Student: The target is a bacterial acyl-CoA thioesterase: MFEVKTRVNLSHTDAAGVVFFPRHLELAHIAFEELMRHLGWGIEGMLTDGRWLLPVVRVEADYRHPLRMGDALSIRIVPARLGESSFTLRSSLMLDETLASEIHTWHVFLDADDKRPRPLPDSLRKGLSALQD

The starting nanobody, numbered straight along its chain: QVKLEESGGGLVQAGGSLRLSCAASGSTDSFAGMGWFRQAPGKEREFVADIILSSGSTYYADSVKGRFTIYRDNYKNTVYLQMNSLKPEDTAVYYCNAFDYESETEYWGQGTQVTVSS

Modelled complex:
């Protein structure tokens, strides 16, 4: 599993200091960008290379426990599924031992020119496989 | 079993318009997107347009930007390609395409002919 530690900032919260639901997805996405950088497939490289895309095509979120201003988070990412041209990530937003939210994202690896699926590059597949439980 | 069925092709004069339709005969819940490709005789199949079904984001080949619009029907498993300001160079067989990210299956329609006369 891959782990990112962060903190809930005021910008994530509503007027009551509670993280409103889309910000859970933003937090998970920031951790996803860190994961991709760690694997050598940083999203910034997609922009400079211009040869591949990795759209998120589906998101599911379960909200179990509120997050509040100043909460220390551990965001844990595991691959829930590896396909030939796609993968699913499970991101768990943890407040200590409490699961605050669980987010699944479906990613498809595409050729940037024709928008068709292509096999996951070997180094990306290997990096993701090493993170599975 | 999912099938993609194109319709709306035909003969049109240069400068005219056509609207292509692609209907999916099954669930599109696990489709990444739906899109259009075209192939003229003796040429390679080329990308025309795509829409990501979850976000509604659209992509176009440079040759069709500003003239073609892809959109979907909110109530049906159908995508449309509105083709305006048609040119003879747009003459081709137009194919609907989709990718199912759960089954890892790419689907193609059988194609619909578009002929643009000068």
């Amino acid at each position: 599993m891959f782990e990112v530690k962060t903190r809930v900032n005021l910008s994530h919260t509503d007027a009551a200091g509670v993280v409103f639901f889309p910000r859970h997805l933003e937090l998970a996405h920031i951790a996803f960008e860190e994961l991709m950088r760690h694997l050598g497939w940083g999203i910034e490289g997609m922009l400079t290379d211009g040869r591949w895309l990795l759209p998120v095509v589906r998101v599911e979120a379960d909200y179990r426990h509120p997050l509040r201003m100043g909460d220390a988070l551990s965001i844990r990412i595991v691959p829930a599924r590896l396909g030939e041209s796609s993968f699913t990530l499970r991101s768990s937003l943890m407040l200590d031992e409490t699961l605050a939210s669980e987010i699944h994202t479906w990613h498809v690896f595409l050729d940037a020119d024709d928008k068709r699926p292509r096999p996951l590059p070997d180094s990306l597949r290997k990096g993701l496989s090493a993170l599975q439980d | 079993q999912v099938k993609l069925e194109e319709s709306g092709g035909g003969l049109v004069q240069a400068g005219g318009s056509l609207r292509l339709s692609c209907a999916a005969s099954g669930s599109t819940d696990s489709f990444a997107g739906m899109g259009w490709f075209r192939q003229a005789p003796g040429k390679e199949r080329e990308f025309v347009a795509d829409i990501i079904l979850s976000s509604g984001s659209t992509y176009y080949a440079d040759s069709v930007k500003g003239r073609f619009t892809i959109y979907r029907d909110n109530y049906k498993n159908t995508v449309y390609l509105q083709m305006n300001s048609l040119k003879p160079e747009d003459t081709a067989v137009y194919y609907c395409n989709a990718f199912d990210y759960e089954s890892e299956t790419e689907y193609w329609g059988q194609g619909t002919q578009v002929t643009v006369s000068s």

Tutor: Every structure and binding effect we discuss is computed, not measured.

Student: I'm thinking about Y101F, E104Y and E106I for the binder. Worth it?

Tutor: Probably not; binding is predicted to fall sharply. All three sit in the binder's CDR3 loop. Y101 rests against the target's V57, R58 and W106, while E104 and E106 form salt bridges with the target's R81 and R116, respectively. The swaps remove those negative charges, and the variant has no reliable placement.

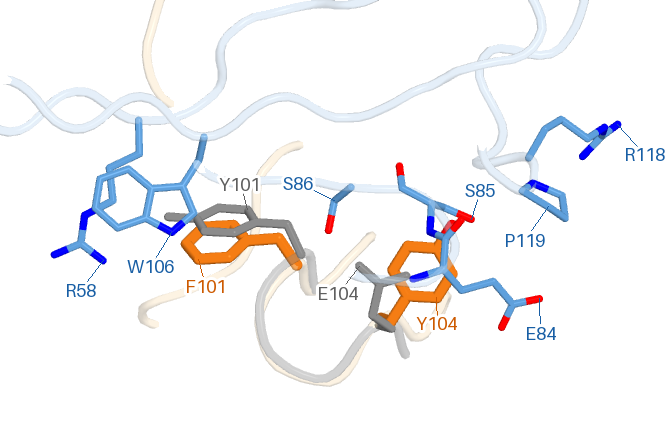
E104Y and Y101F, overlaid on the earlier pose near the target's R58, S86 and W106, with old side chains gray, new ones orange and target residues blue. Throughout, dashed lines are the polar contacts of just the one model drawn; the text goes by what most predictions agree on, which may be fewer bonds.

Student: S55R, Y101R and E104Y: good idea or bad idea for binding?

Tutor: Bad idea; predicted binding drops steeply. S55, in CDR2, has no lasting contact to lose. But Y101R puts a positive charge near the target's R58, and E104Y again removes R81's partner. Either could explain why no convincing complex emerges.

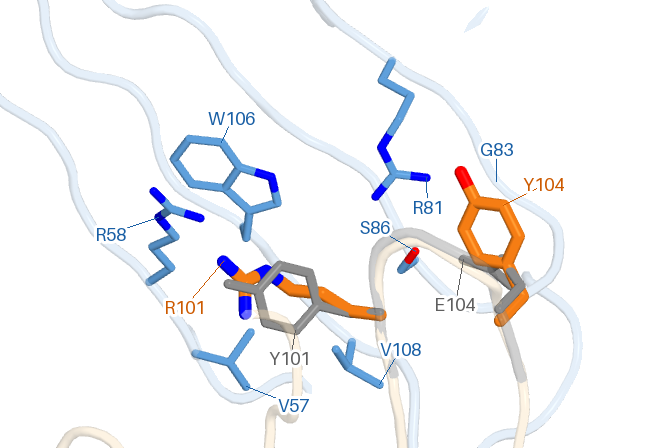
E104Y and Y101R, overlaid on the earlier pose beside the target's R58, R81 and W106.

Student: Is the F99L, Y101H, E106V variant a stronger or weaker binder than the running best?

Tutor: Much weaker, by prediction. F99, also in CDR3, lies against the target's V108 and P117. This set shrinks that side chain, puts a smaller, more polar ring at 101 and removes the charge facing R116. The pose becomes uncertain, and I can't apportion the blame.

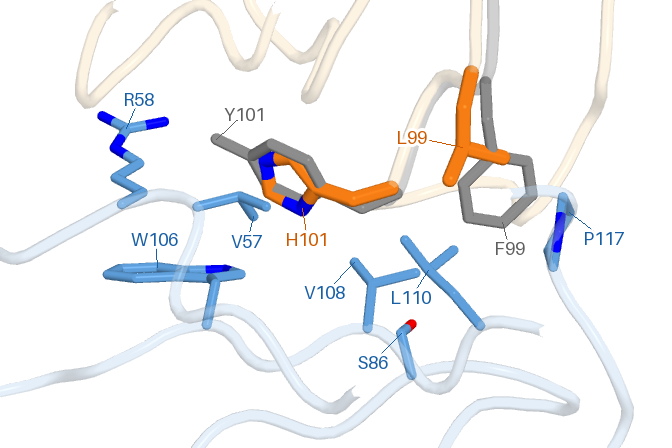
Y101H and F99L, overlaid on the earlier pose near the target's W106, V108 and P117.

Student: Are S55G, S57I and E104Y worth making?

Tutor: Probably not; a large loss of binding is predicted, with no dependable pose. Neither CDR2 serine holds a steady contact. E104, besides pairing with R81, hydrogen-bonds to the target's backbone at E84 and S85, and to S86, which makes its replacement the natural suspect.

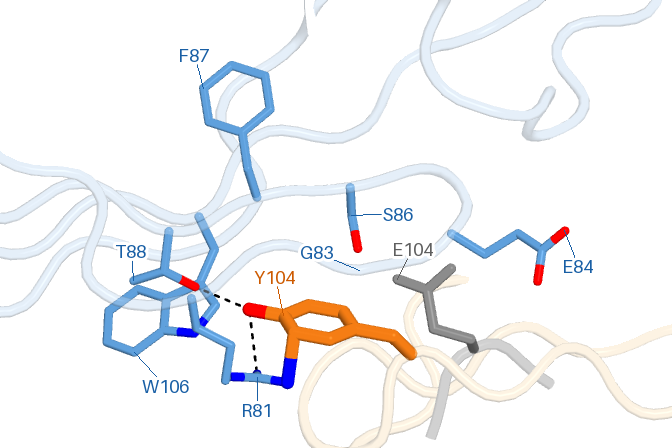
E104Y with the target's R81, G83, E84 and S86.

Student: Good idea or bad idea to combine D29W, S54I and Y101P?

Tutor: Bad idea; modelled binding drops, and the placement is doubtful. D29, in CDR1, only grazes the target's R58. S54, in CDR2, hydrogen-bonds to the backbone of the target's V57, which an isoleucine side chain cannot do. Proline removes both the ring and the backbone NH at 101, where the binder's main chain bonds to R81 and S86. Any of these may contribute.

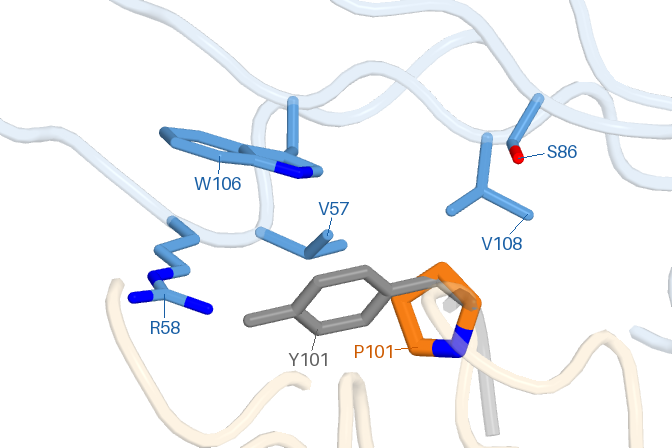
Y101P among the target's V57, R58, S86 and W106.

Student: Is Y101L alone stronger or weaker than the running best?

Tutor: Neither; it's predicted to be about on par. Leucine still touches the target's V57 and W106, but loses R58 and the backbone hydrogen bonds. Elsewhere, the binder's I52 reaches V57, while its F37 and F47 lose the target's D114 and its Y59 loses K115. A sizeable hydrophobic side chain seems sufficient here, though the running best keeps tyrosine.

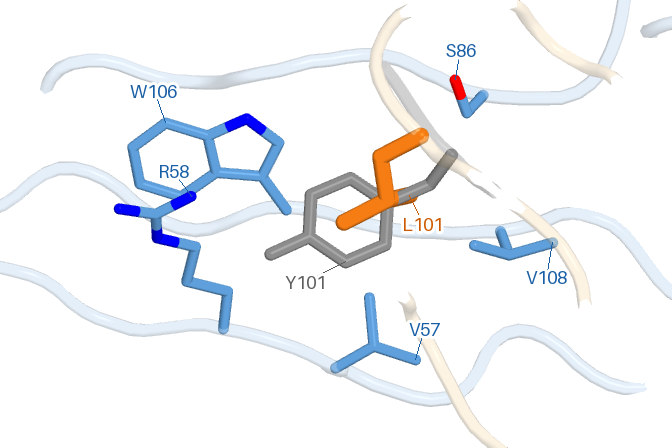
Y101L beside the target's V57, R58 and W106.

Student: I'm considering A32G, S54R and E104Y. Worth it?

Tutor: Probably not; binding is expected to fall a long way. Glycine removes the small CDR1 side chain touching the target's V57, and arginine replaces the serine bonded to that residue's backbone. With E104 gone as well, there is no trustworthy pose, and the effects can't be separated.

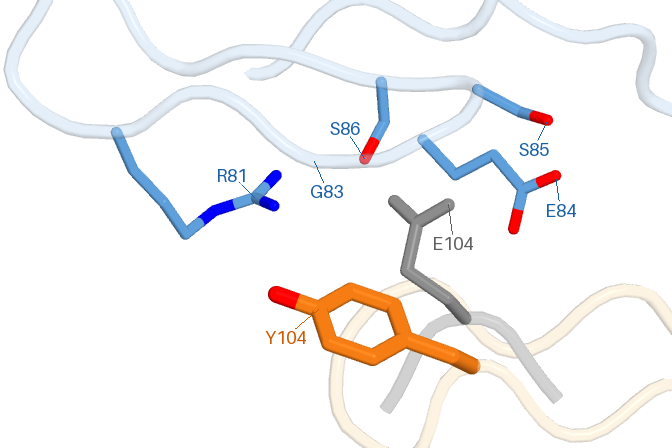
E104Y, overlaid on the earlier pose near the target's R81, E84, S85 and S86.

Student: Just F99I: good or bad for binding?

Tutor: Bad; predicted affinity drops sharply, and the nanobody has no clear placement. Isoleucine is hydrophobic too, but it is shorter and branches close to the backbone. It probably can't cover the target's V108 and P117 as the flat ring does.

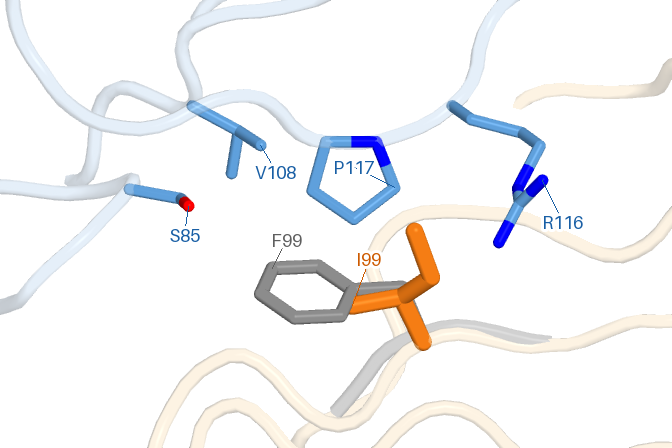
F99I, overlaid on the earlier pose by the target's V108 and P117.

Student: Is E104Y by itself stronger or weaker than the running best?

Tutor: Far weaker in the prediction. This swap alone leaves the pose unresolved, so it could account for the earlier losses that included it, without clearing its companions. Glutamate's compact carboxylate can pair with R81 and accept hydrogen bonds around E84 to S86. A bulky, neutral ring seems unable to do both.

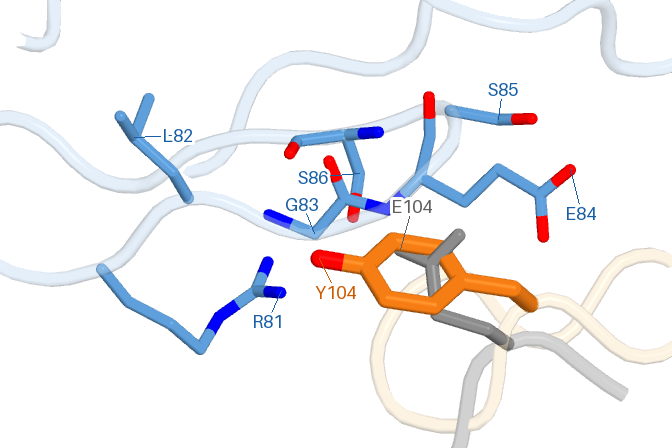
E104Y, overlaid on the earlier pose along the target's R81 to S86.

Student: Would F99L alone be worth it?

Tutor: Probably not; a steep fall in binding is predicted, again without a credible complex. Leucine branches farther out than isoleucine, so branching near the backbone can't be the whole problem. The target's V108 and P117 appear to need phenylalanine's size or flat face.

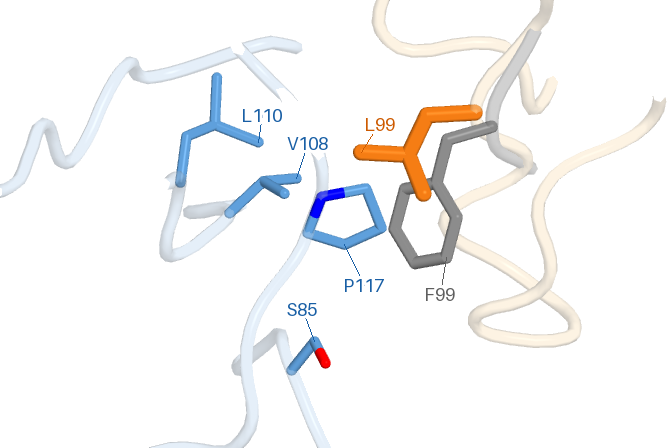
F99L, overlaid on the earlier pose near the target's V108, L110 and P117.

Student: Is Y101S a good idea or a bad one?

Tutor: A bad one; computed binding drops heavily and no pose stands out. Serine keeps a hydroxyl but offers almost no surface to the target's V57 and W106. Since leucine is tolerated, hydrophobic bulk looks like what matters.

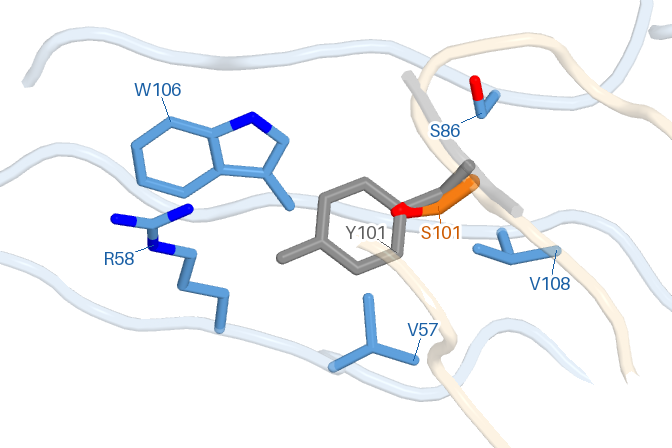
Y101S, overlaid on the earlier pose near the target's V57, R58 and W106.

Student: How does A32Y compare with the running best, stronger or weaker?

Tutor: Weaker, as modelled. Alanine touches the target's V57, and tyrosine keeps that contact while reaching P55 and L110. The contacts don't explain the loss. The ring may crowd the site, but in any case touching more of the target doesn't guarantee a gain.

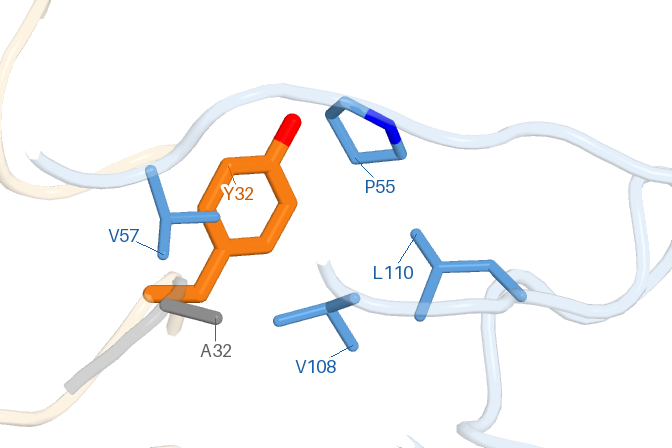
A32Y against the target's P55, V57, V108 and L110.

Student: I'm thinking about D29F. Worth it?

Tutor: Probably, yes. A gain in binding is predicted, and D29F joins the running best. Aspartate only brushes the target's R58, and phenylalanine makes no lasting contact, so the direct contacts offer no explanation. An indirect effect on the shape of CDR1 is possible.

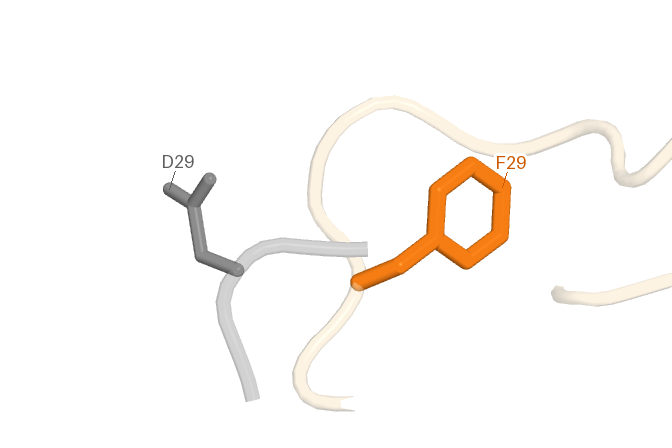
D29F, with no target residue near enough to be drawn.

Student: With D29F in place, are D50E, F99M and Y101V a good idea or a bad one?

Tutor: A bad one; expected binding plunges, and the placement is unreliable. D50, in CDR2, sits against the target's K115, and glutamate lengthens it. Methionine removes the ring at 99, while valine offers less bulk at 101, where tyrosine now also touches V108. Those losses fit the earlier single swaps, but none is isolated here.

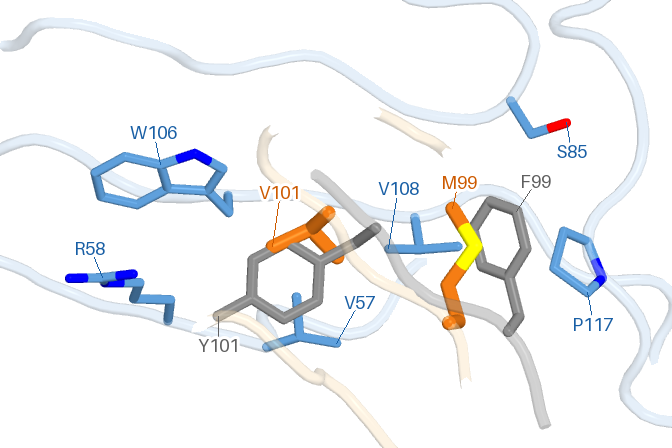
Y101V and F99M near the target's V57, W106, V108 and P117.

Student: Is the A32P, E102Y, E104D variant stronger or weaker than the running best?

Tutor: Much weaker by prediction, with no settled pose. Proline constrains CDR1 where A32 now meets the target's V108, and E102Y removes a CDR3 salt bridge to R58. E104D keeps the charge but may be too short to reach both R81 and the E84 to S86 backbone. That remains a guess, since the swaps come together.

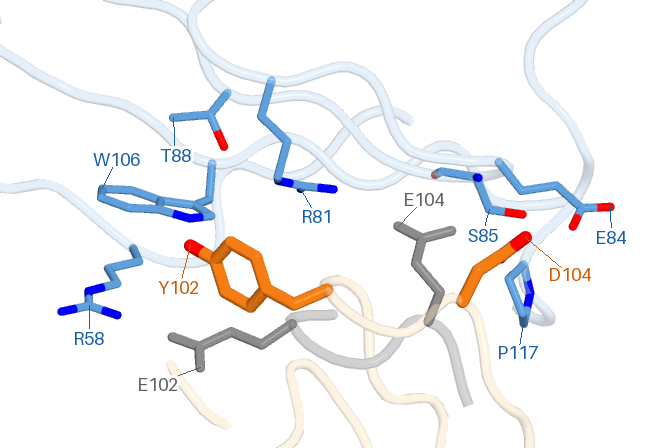
E104D and E102Y, overlaid on the earlier pose near the target's R58, R81, E84 and S85.

Student: Are Y59F, Y101H and E106Y worth trying?

Tutor: Probably not; binding is predicted to fall a great deal. Y59, in CDR2, leans on the target's K115 and would lose only its hydroxyl. Histidine makes 101 less hydrophobic, and E106Y gives up the salt bridge to R116. Those two look costlier, though with the pose in doubt I can't confirm it.

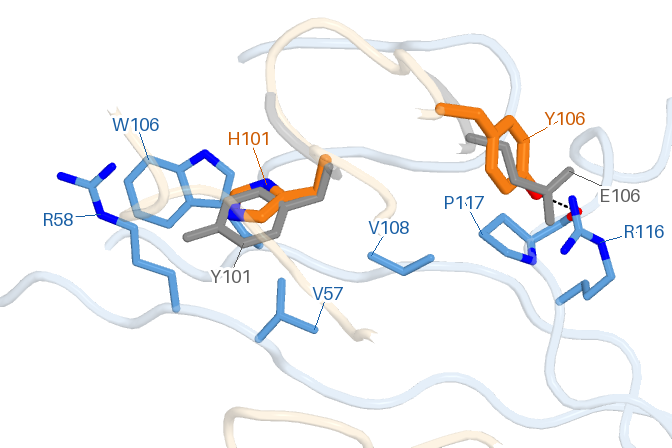
Y101H and E106Y by the target's V57, W106, R116 and P117.

Student: F31L, G33N and E102D: good idea or bad idea for binding?

Tutor: Good idea; predicted affinity rises substantially, and all three join D29F in the running best. In CDR1, position 31 has no steady contact before or after, but N33 gains a hydrogen bond to the backbone of the target's K115, where glycine made no contact. The shorter D102 loses the salt bridge to R58, so that pairing seems dispensable. The new hydrogen bond is a plausible source of the gain, though no variant tests it alone.

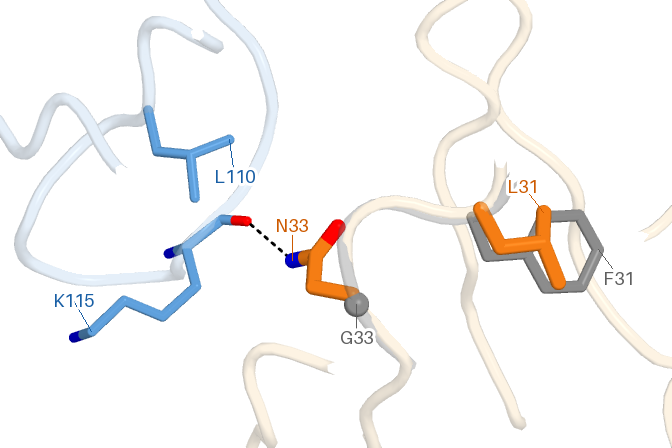
G33N and F31L with the target's L110 and K115.

Student: Is D50Y stronger or weaker than that running best?

Tutor: Far weaker, the prediction says. Tyrosine still touches the target's K115 and reaches L110, and the binder's Y101 gains a hydrogen bond to R58. However, N33 loses its bond to K115's backbone, and Y101 leaves V108. The ring may displace its neighbors, and losing a negative charge beside a lysine could also hurt.

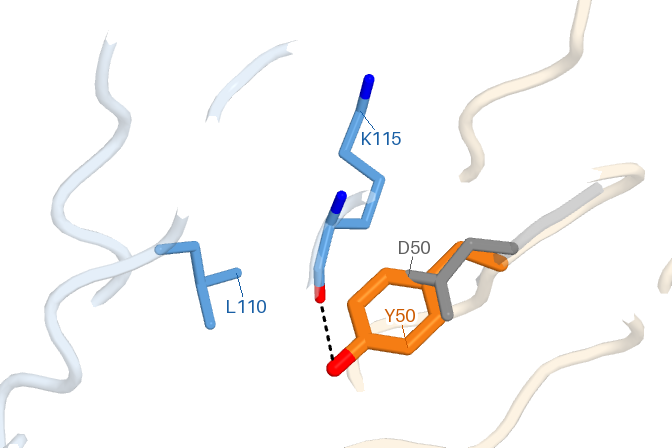
D50Y beside the target's L110 and K115.

Student: Which design comes out best overall?

Tutor: The one carrying D29F, F31L, G33N and E102D, which has a confidently modelled interface and is predicted to bind far better than the start: QVKLEESGGGLVQAGGSLRLSCAASGSTFSLANMGWFRQAPGKEREFVADIILSSGSTYYADSVKGRFTIYRDNYKNTVYLQMNSLKPEDTAVYYCNAFDYDSETEYWGQGTQVTVSS

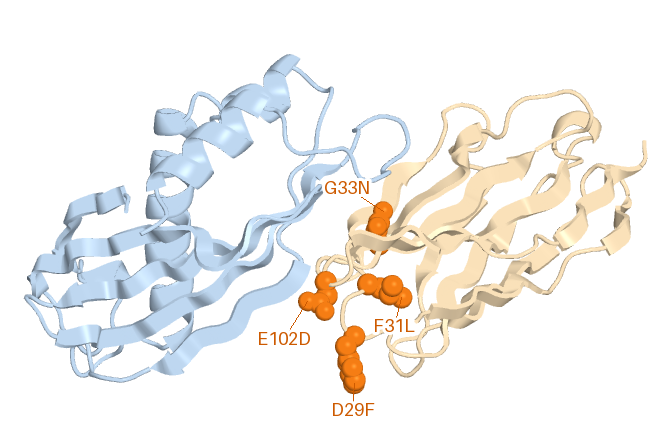
The whole final complex, with the target pale blue, the binder pale orange and side chains that differ from the start as orange spheres.

Student: So what does this target want from a binder?

Tutor: The predictions favor a CDR3 that combines hydrophobic cover with well-placed acids. That means phenylalanine at 99 against the target's V108 and P117, and tyrosine or leucine at 101 against V57 and W106. Glutamate at 104 pairs with R81 and hydrogen-bonds along E84 to S86. Glutamate at 106 pairs with R116, though it is never changed alone.

Around the target's D114 to R116, the favored design offers N33 for a backbone hydrogen bond, a compact D50 beside K115, and the aromatic side chains of Y59 and the framework's F37, F47 and W108. The binder's S54 adds a hydrogen bond to the backbone of the target's V56.

The predictions argue against leucine or isoleucine at 99, serine at 101, and tyrosine at 32, 50 or 104. They favor preserving the CDR3 anchors and adding polar contacts that fit, since extra bulk can touch more of the target and still weaken modelled binding.